A binder for this site has to solve two problems at once. The target, an SRPBCC domain-containing protein from an unclassified Microbacterium, presents a surface where greasy side chains (leucine, isoleucine, valine, methionine, proline) sit among positively charged arginines and a lysine. Greasy side chains are best covered by other greasy ones, away from water, while the charged ones need partners of opposite charge or hydrogen bonds. A side chain that suits one neighbor may offend the next. The binder is a minibinder of 91 residues, built largely of helices. Every structure and every ranking below comes from a model, not a measurement, and an experiment could disagree about binding.

Target sequence: MFSILRRSSCDKHNGELSSHLSQDSLRYWSGSRVNERNDRMSELLNWPPEFHPDRAPVFAHNEIVTARPAPDLWPALIRAAEWPEWYAHASDVRGIGPGEDLFLGATFSWKTLGVRVTTTVTELVPHRALAWRGTARGSRGYHRWVLHPTADGGCRIVTEEVQVGPIPTMLAARLRKNLAVYHQEWLEGLVAHGEA

Starting design: NKDEIMEKALEELMELIREAAKTGKAEEILEKMLKVMKELKKQVSEDDEIELSDEFLKKLKALNKEVEESENEELKELFDIMLNNVLYAPK

The two are predicted to dock like this:
Amino acid sequence: MFSILRRSSCDKHNGELSSHLSQDSLRYWSGSRVNERNDRMSELLNWPPEFHPDRAPVFAHNEIVTARPAPDLWPALIRAAEWPEWYAHASDVRGIGPGEDLFLGATFSWKTLGVRVTTTVTELVPHRALAWRGTARGSRGYHRWVLHPTADGGCRIVTEEVQVGPIPTMLAARLRKNLAVYHQEWLEGLVAHGEA
Amino acid sequence: NKDEIMEKALEELMELIREAAKTGKAEEILEKMLKVMKELKKQVSEDDEIELSDEFLKKLKALNKEVEESENEELKELFDIMLNNVLYAPK
Repeated sequence: MFSILRRSSCDKHNGELSSHLSQDSLRYWSGSRVNERNDRMSELLNWPPEFHPDRAPVFAHNEIVTARPAPDLWPALIRAAEWPEWYAHASDVRGIGPGEDLFLGATFSWKTLGVRVTTTVTELVPHRALAWRGTARGSRGYHRWVLHPTADGGCRIVTEEVQVGPIPTMLAARLRKNLAVYHQEWLEGLVAHGEA
Repeated sequence: NKDEIMEKALEELMELIREAAKTGKAEEILEKMLKVMKELKKQVSEDDEIELSDEFLKKLKALNKEVEESENEELKELFDIMLNNVLYAPK
């Protein structure tokens, strides 16, 4: 039932192998496929029902490919109090301290793009996946990060967000545009962090 | 009533944005908007639960459409400043 979404232009990986189109697609389709189509379906199946991208007024998908392996990037991603050091649109993190790693069920608040968001971590698989739900006035969201190892030892990082509620419903086009720009900056900052 | 206080402040901000569209004086209008937001922060905290009426949300959507169709970057910036402060509870 997800065939239309599997034709998304997003590049994926999978844990095994060649980065774009591969025979692994067919192997996975027959029972253990791990290619881009299966990754897209798996990603969609992991969204909570109330935040499903097909039904939400706002959905943003961003990605970047880097030669850096996921374990090198993961610490920066899970240290929310330190995000303001390398992502210009994060600030004022409360409820989790510097040097403290996010953990499943962690609840903290922070400002992003000027908006105070209360955030709870809902998925955390070291070096692979981080997800959270967030609430702000007039808006609720779900945000997922997935790090897909690539055959050359790096990774493809996917960050996606769904927003629902009165404000996302009324201002969907503006919010989609804003998220697309700022989430790409977030990815670029993550990949660049620690390289100096 | 904090819902009414919030909606009144937001309506003032929306009128200021329309004034910027008419006069072209976005920087002067931003200064006025910041004063409205500062006064709002004295009356509504980030912990207050605020419910915005459907009528107000329709007004917000209408202004957003006008701003997007104008292709005026200054008006878009003013709208984003207002929007970000609506979603951020003033302290």

The starting design has no dependable predicted pose, so its contacts cannot be read. It serves as the first running best, and each candidate is compared with whichever design holds that place.

The first candidate carries E46A, in a loop, and F79V, in helix 4, and it is inferior by the score. Alanine removes a negative charge, and valine replaces a broad aromatic ring with a smaller greasy group. Neither design has a reliable pose, so no contact explains the drop, and the two replacements cannot be separated. The starting design stays.

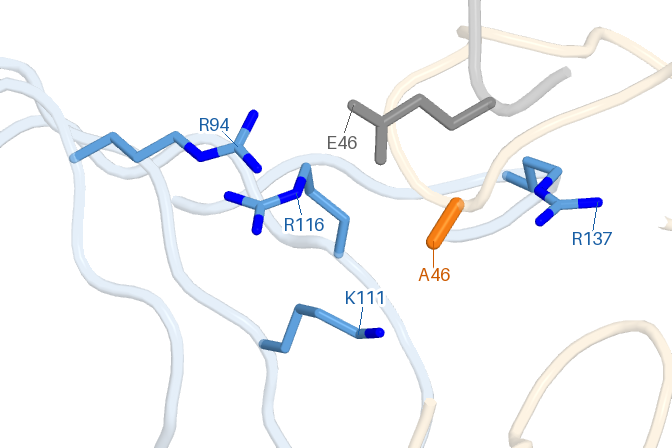
Close-up of E46A, with the old side chain gray, the new one orange and the target's R94, K111, R116 and R137 blue. The close-ups each come from a single predicted structure, whose polar contacts are dashed; the description keeps to bonds found in a majority of the models.

E68V follows, a single replacement in helix 3. Computed binding goes down. Valine exchanges a negatively charged side chain for a greasy one, and on a target rich in arginine the lost charge may matter. That remains a guess, because the pose is still unsettled before and after. The running best is unchanged.

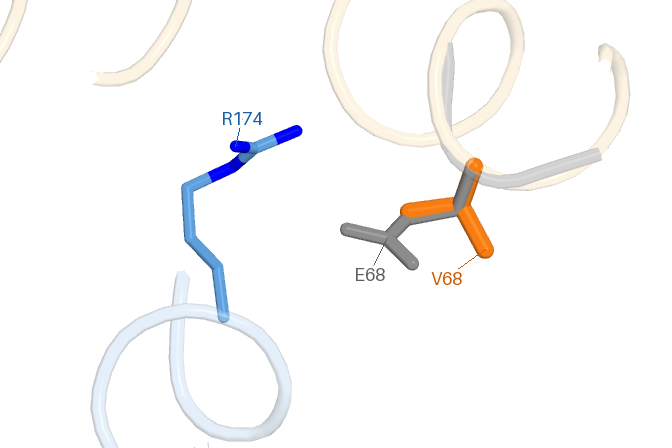
Close-up of E68V, with the old binder laid onto the new pose and the target's R174 drawn.

Next come E46D/K61R/E68K, one in the loop and two in helix 3. The calculation disfavors the combination. E46D shortens an acid, K61R keeps a positive charge, and E68K reverses a negative one. The reversal looks the most drastic on paper, but without a trustworthy pose or separate tests, none of the three can be blamed. The starting design is kept again.

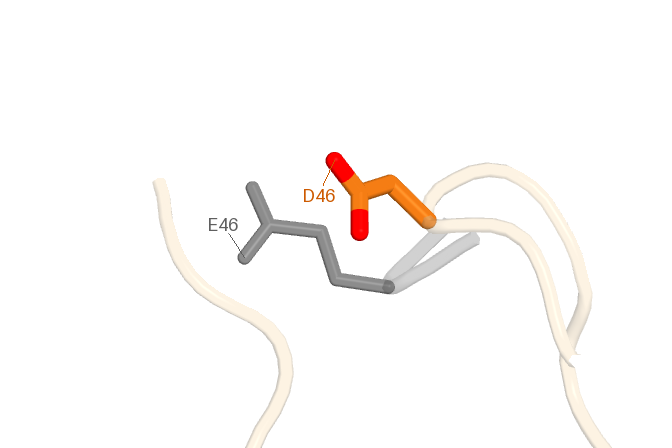
Close-up of E46D, with the old binder laid onto the new pose and no target residue close enough to be drawn.

The next candidate makes one replacement in the loop before helix 3, L52Y, and it is superior by the score. Leucine has no readable contact, whereas Y52 lies against the target's R137. A likely reason is that tyrosine's large aromatic ring can cover an arginine side chain well. L52Y is carried forward.

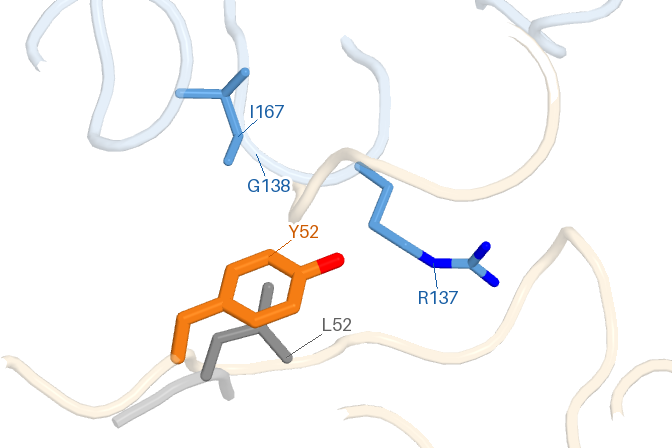
Close-up of L52Y, with the target's R137, G138 and I167 drawn.

On that background, I50H/E68N changes the same loop and helix 3, and computed binding falls. In the running best, I50 rests on the target's R137, and E68 forms salt bridges with its R174 and K177. The candidate has no dependable pose in which to find either contact. Asparagine carries no charge, so it cannot replace those salt bridges, though the share owed to each replacement is unknown. The running best stays.

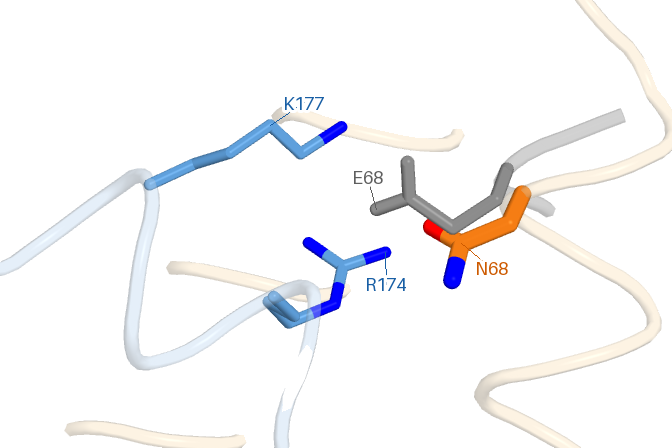
Close-up of E68N, with the variant laid onto the earlier design's pose and the target's R174 and K177 drawn.

K76S, in helix 4, is strongly favored by the calculation, a large gain. K76 only grazes the target's R174. S76 makes two hydrogen bonds to that arginine, one from its backbone and one from its side chain. Lysine and arginine are both positive and repel, so a small, uncharged polar residue plausibly suits this spot better. K76S joins the running best.

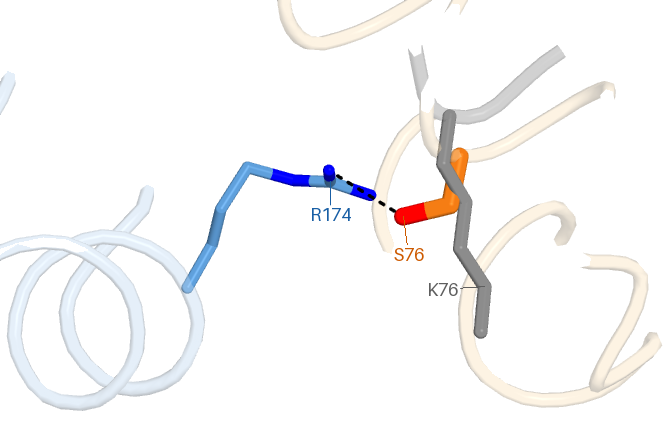
Close-up of K76S, with the target's R174 drawn.

D48A tests another loop position, and the score hardly moves. D48 reaches the target's R137 through a backbone hydrogen bond, and A48 makes the same bond. Since the contact does not depend on the side chain, trimming it would be expected to cost little. With no improvement, the running best keeps D48.

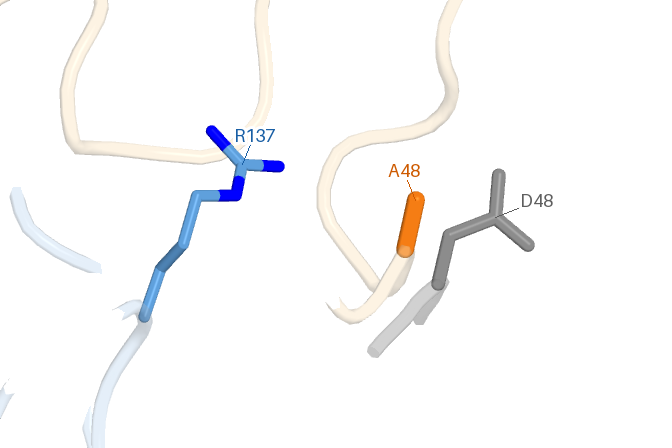
Close-up of D48A, with the target's R137 drawn.

E68P returns to helix 3, and computed binding drops sharply. Here E68 makes only slight contact with the target's A173 and R174, too little to account for the size of the fall. Proline has no backbone N–H to give to a helix, so the replacement probably disturbs the binder's own fold. Indeed, the candidate has no reliable pose. E68 remains.

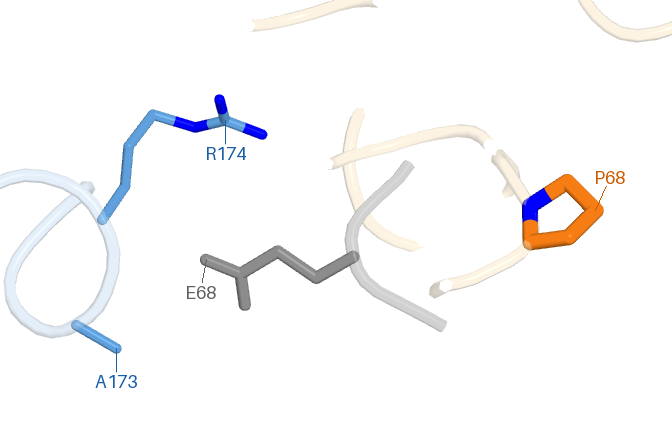
Close-up of E68P, with the variant laid onto the earlier design's pose and the target's A173 and R174 drawn.

F79E, in helix 4, is far inferior by the score. F79 covers the target's L171 and R174, and E79 still touches both. What changes is the character of the contact: a charged group now sits against a leucine, which is probably unfavorable, and no salt bridge to R174 appears in compensation. Elsewhere, E46 loses its salt bridge with the target's K111, and N64 its hydrogen bond to R174. F79 is retained.

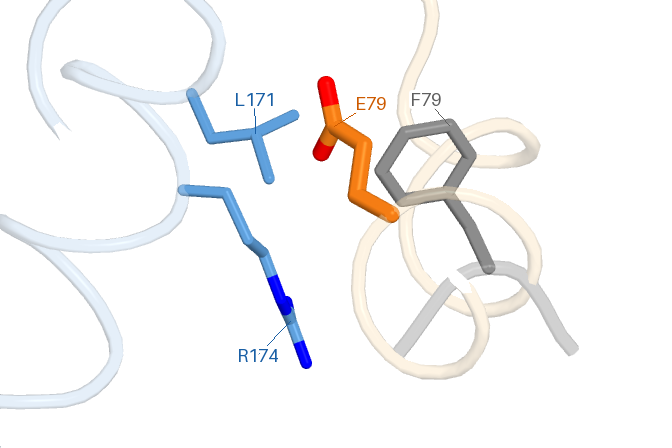
Close-up of F79E, with the target's L171 and R174 drawn.

E71G/Y88M pairs two loop replacements, one on either side of helix 4, and the calculation favors it. Position 71 has no steady target contact in either design. Y88 skims the target's G114 and R137, whereas M88 settles on V115 and I167 and forms a backbone-to-backbone hydrogen bond with R137. N84 also comes to rest on V115. In exchange, E46 gives up salt bridges with K111 and R116, along with an unfavorable approach to the target's D92. Methionine's flexible, greasy chain fits the new neighbors, but the gain belongs to the pair. Both replacements are carried forward.

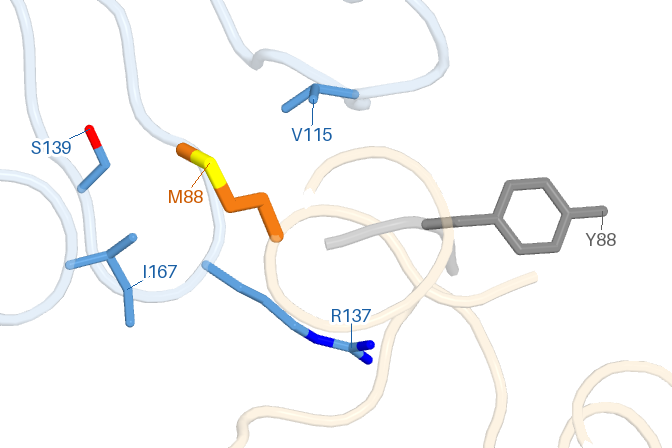
Close-up of Y88M, with the old binder laid onto the new pose and the target's V115, R137, S139 and I167 drawn.

With F79R, computed binding falls steeply. F79 again covers the target's L171 and R174, while the arginine version yields no dependable pose. Arginine would bring a positive charge toward another arginine and a greasy leucine, a poor match for both. The running best keeps its phenylalanine.

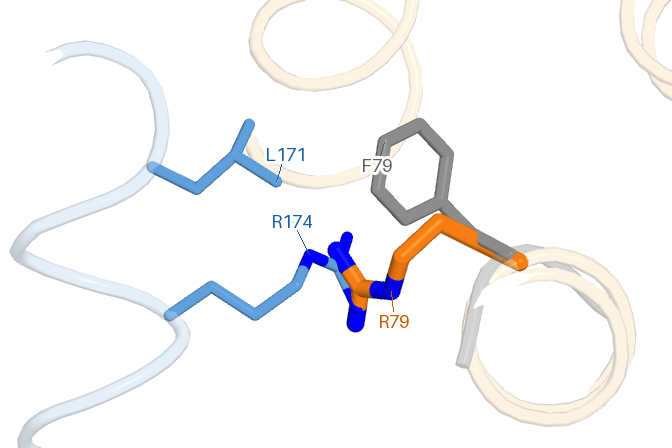
Close-up of F79R, with the variant laid onto the earlier design's pose and the target's L171 and R174 drawn.

E73P, near the beginning of helix 4, leaves the score about level. Neither side chain has a steady target contact. Proline is generally tolerated in the first turn of a helix, which may be why it does little harm here. E73 stays in the running best.

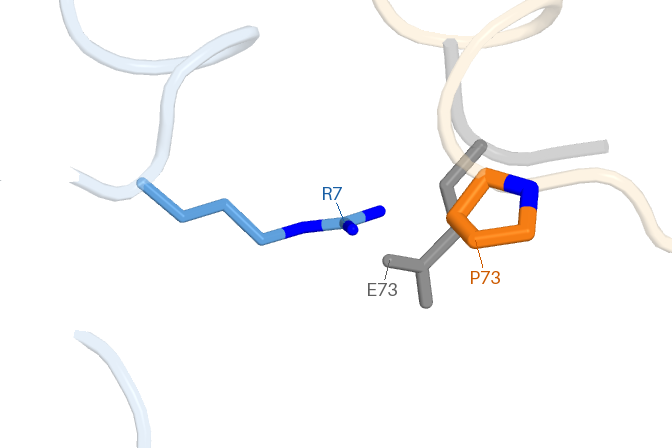
Close-up of E73P, with the target's R7 drawn.

D47F/E77Q, in a loop and in helix 4, is heavily disfavored by the calculation. Position 47 has no steady target contact before or after. E77 lies against the target's F2, a contact Q77 lacks, and I81 also leaves the target's L5. These losses seem small for so large a fall, so the cause is unclear and cannot be assigned to either replacement. Neither is kept.

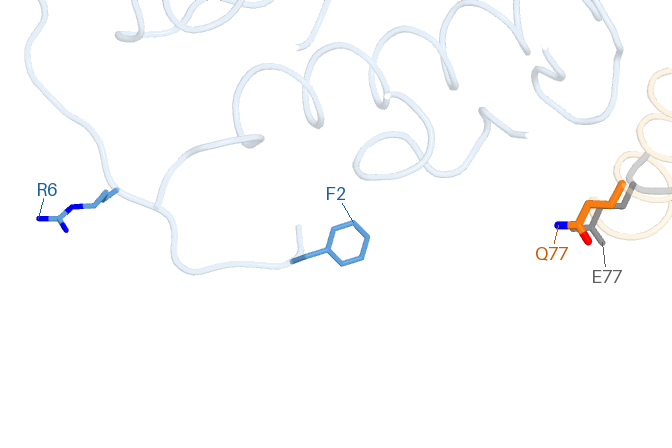
Close-up of E77Q, with the target's F2 and R6 drawn.

D3S/N64D/A89G spans helix 1, helix 3 and the loop near the binder's end, and it is superior by the score. N64 touches the target's L171 and hydrogen-bonds to R174. D64 keeps the leucine contact and forms a salt bridge with the arginine, as a negative charge should. Position 3 has no steady target contact in either version. A89 rests on V115, but G89 only brushes G114 and R137. M6 gains a contact with R137. D64 offers the clearest rationale, though the three are not tested apart. All three are carried forward.

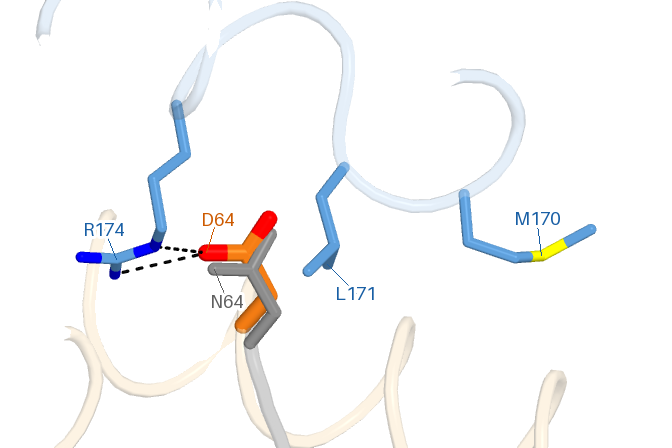
Close-up of N64D, with the target's M170, L171 and R174 drawn.

Y52A revisits the loop before helix 3, and computed binding goes down. Y52 covers the target's R137 and I167, whereas A52 has no steady contact, presumably because its side chain is too small. M6 also leaves R137, and L57 leaves P166. New backbone hydrogen bonds from V86 and G89 to R137 do not make up the difference. Y52 is retained.

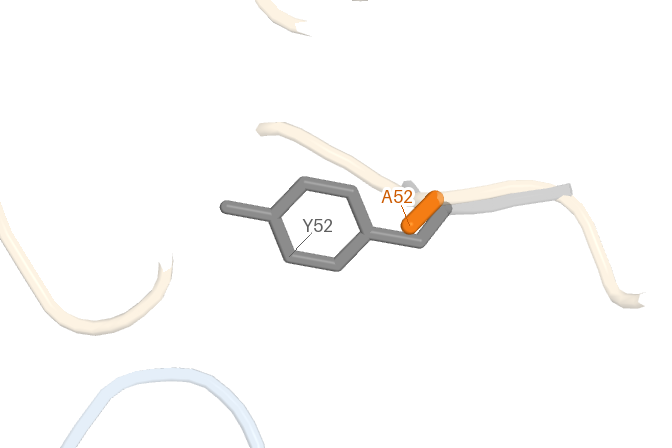
Close-up of Y52A, with the old binder laid onto the new pose and no target residue close enough to be drawn.

M6G, in helix 1, is far inferior by the score. M6 lies on the target's R137, while G6 has no side chain to put there. The predicted pose also shifts, and S45 loses its backbone hydrogen bond to R137 and E46 its salt bridge with R94. Glycine also loosens helices, so lost contact and lost rigidity may both contribute. M6 stays.

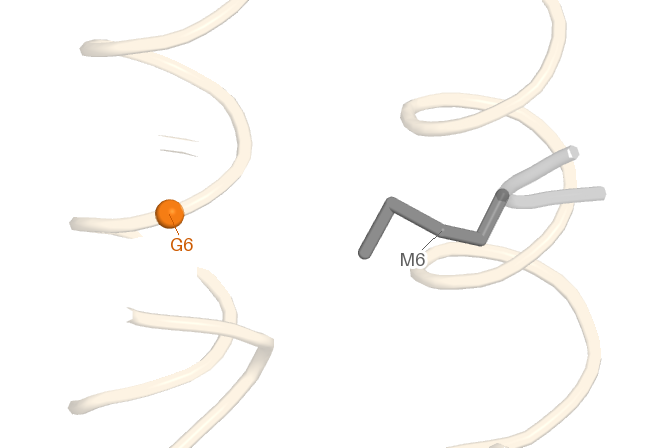
Close-up of M6G, with the old binder laid onto the new pose and no target residue close enough to be drawn.

K22R/N85L, in helices 1 and 4, is disfavored by the calculation. Neither position has a steady target contact before or after. Around them, N84 gains a hydrogen bond to the backbone of the target's L113, and L87 gains packing on V115 and a backbone-to-backbone bond with R137. Meanwhile M6 and S45 lose R137, and Y52 loses I167. The contacts are traded rather than simply lost, so they do not settle why the score falls. The running best stands.

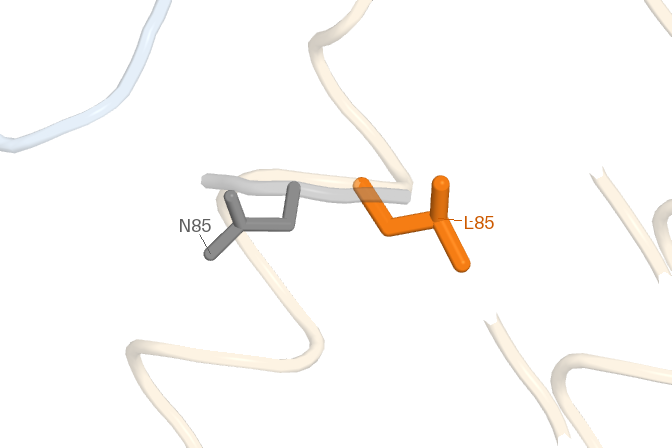
Close-up of N85L, with the old binder laid onto the new pose and no target residue close enough to be drawn.

The best design overall is therefore the one that joins L52Y, K76S, E71G/Y88M and D3S/N64D/A89G. Its computed binding is far above that of the starting design, and its predicted interface is confident.

Final design: NKSEIMEKALEELMELIREAAKTGKAEEILEKMLKVMKELKKQVSEDDEIEYSDEFLKKLKALDKEVEESGNEELSELFDIMLNNVLMGPK

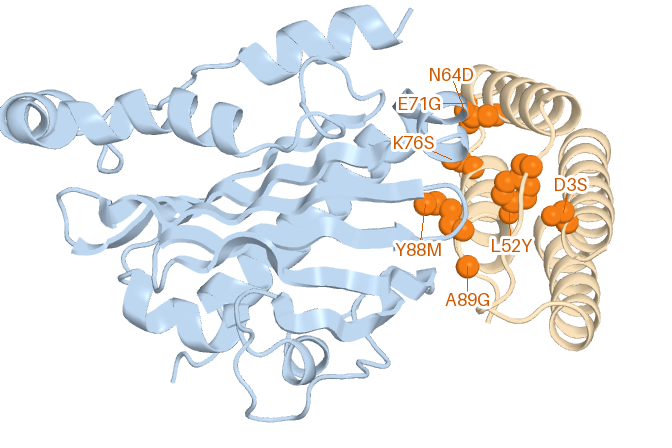
The whole final complex, with the target pale blue, the binder pale orange and the side chains that differ from the start shown as orange spheres.

For this target, the predictions favor a greasy core edged with well-placed polar groups. L57, L60, F79, L83, L87 and M88 cover the target's greasy patch, from P166 to L171 and across to V115. Position 79 wants a large aromatic: glutamate and arginine both score far worse, and valine does worse in a pair. Position 52 also wants an aromatic, since leucine and alanine are both inferior to tyrosine there. M6 should keep its side chain against R137.

R174 wants a negative charge or a small hydrogen-bonding group nearby, met here by D64, D80 and S76. Support for D64 and M88 comes from combined replacements, so it is less certain. E46 pairs with R94 and R116, but its changes were also tested only in company. At position 68, keeping glutamate is the safer choice, as every replacement there does worse, two of them on their own, although its role in the final interface is unclear.

The things to avoid are charge against L171, a lysine facing R174, and proline within helix 3. Where the backbone makes the contact, as at position 48, the side chain appears freer to vary.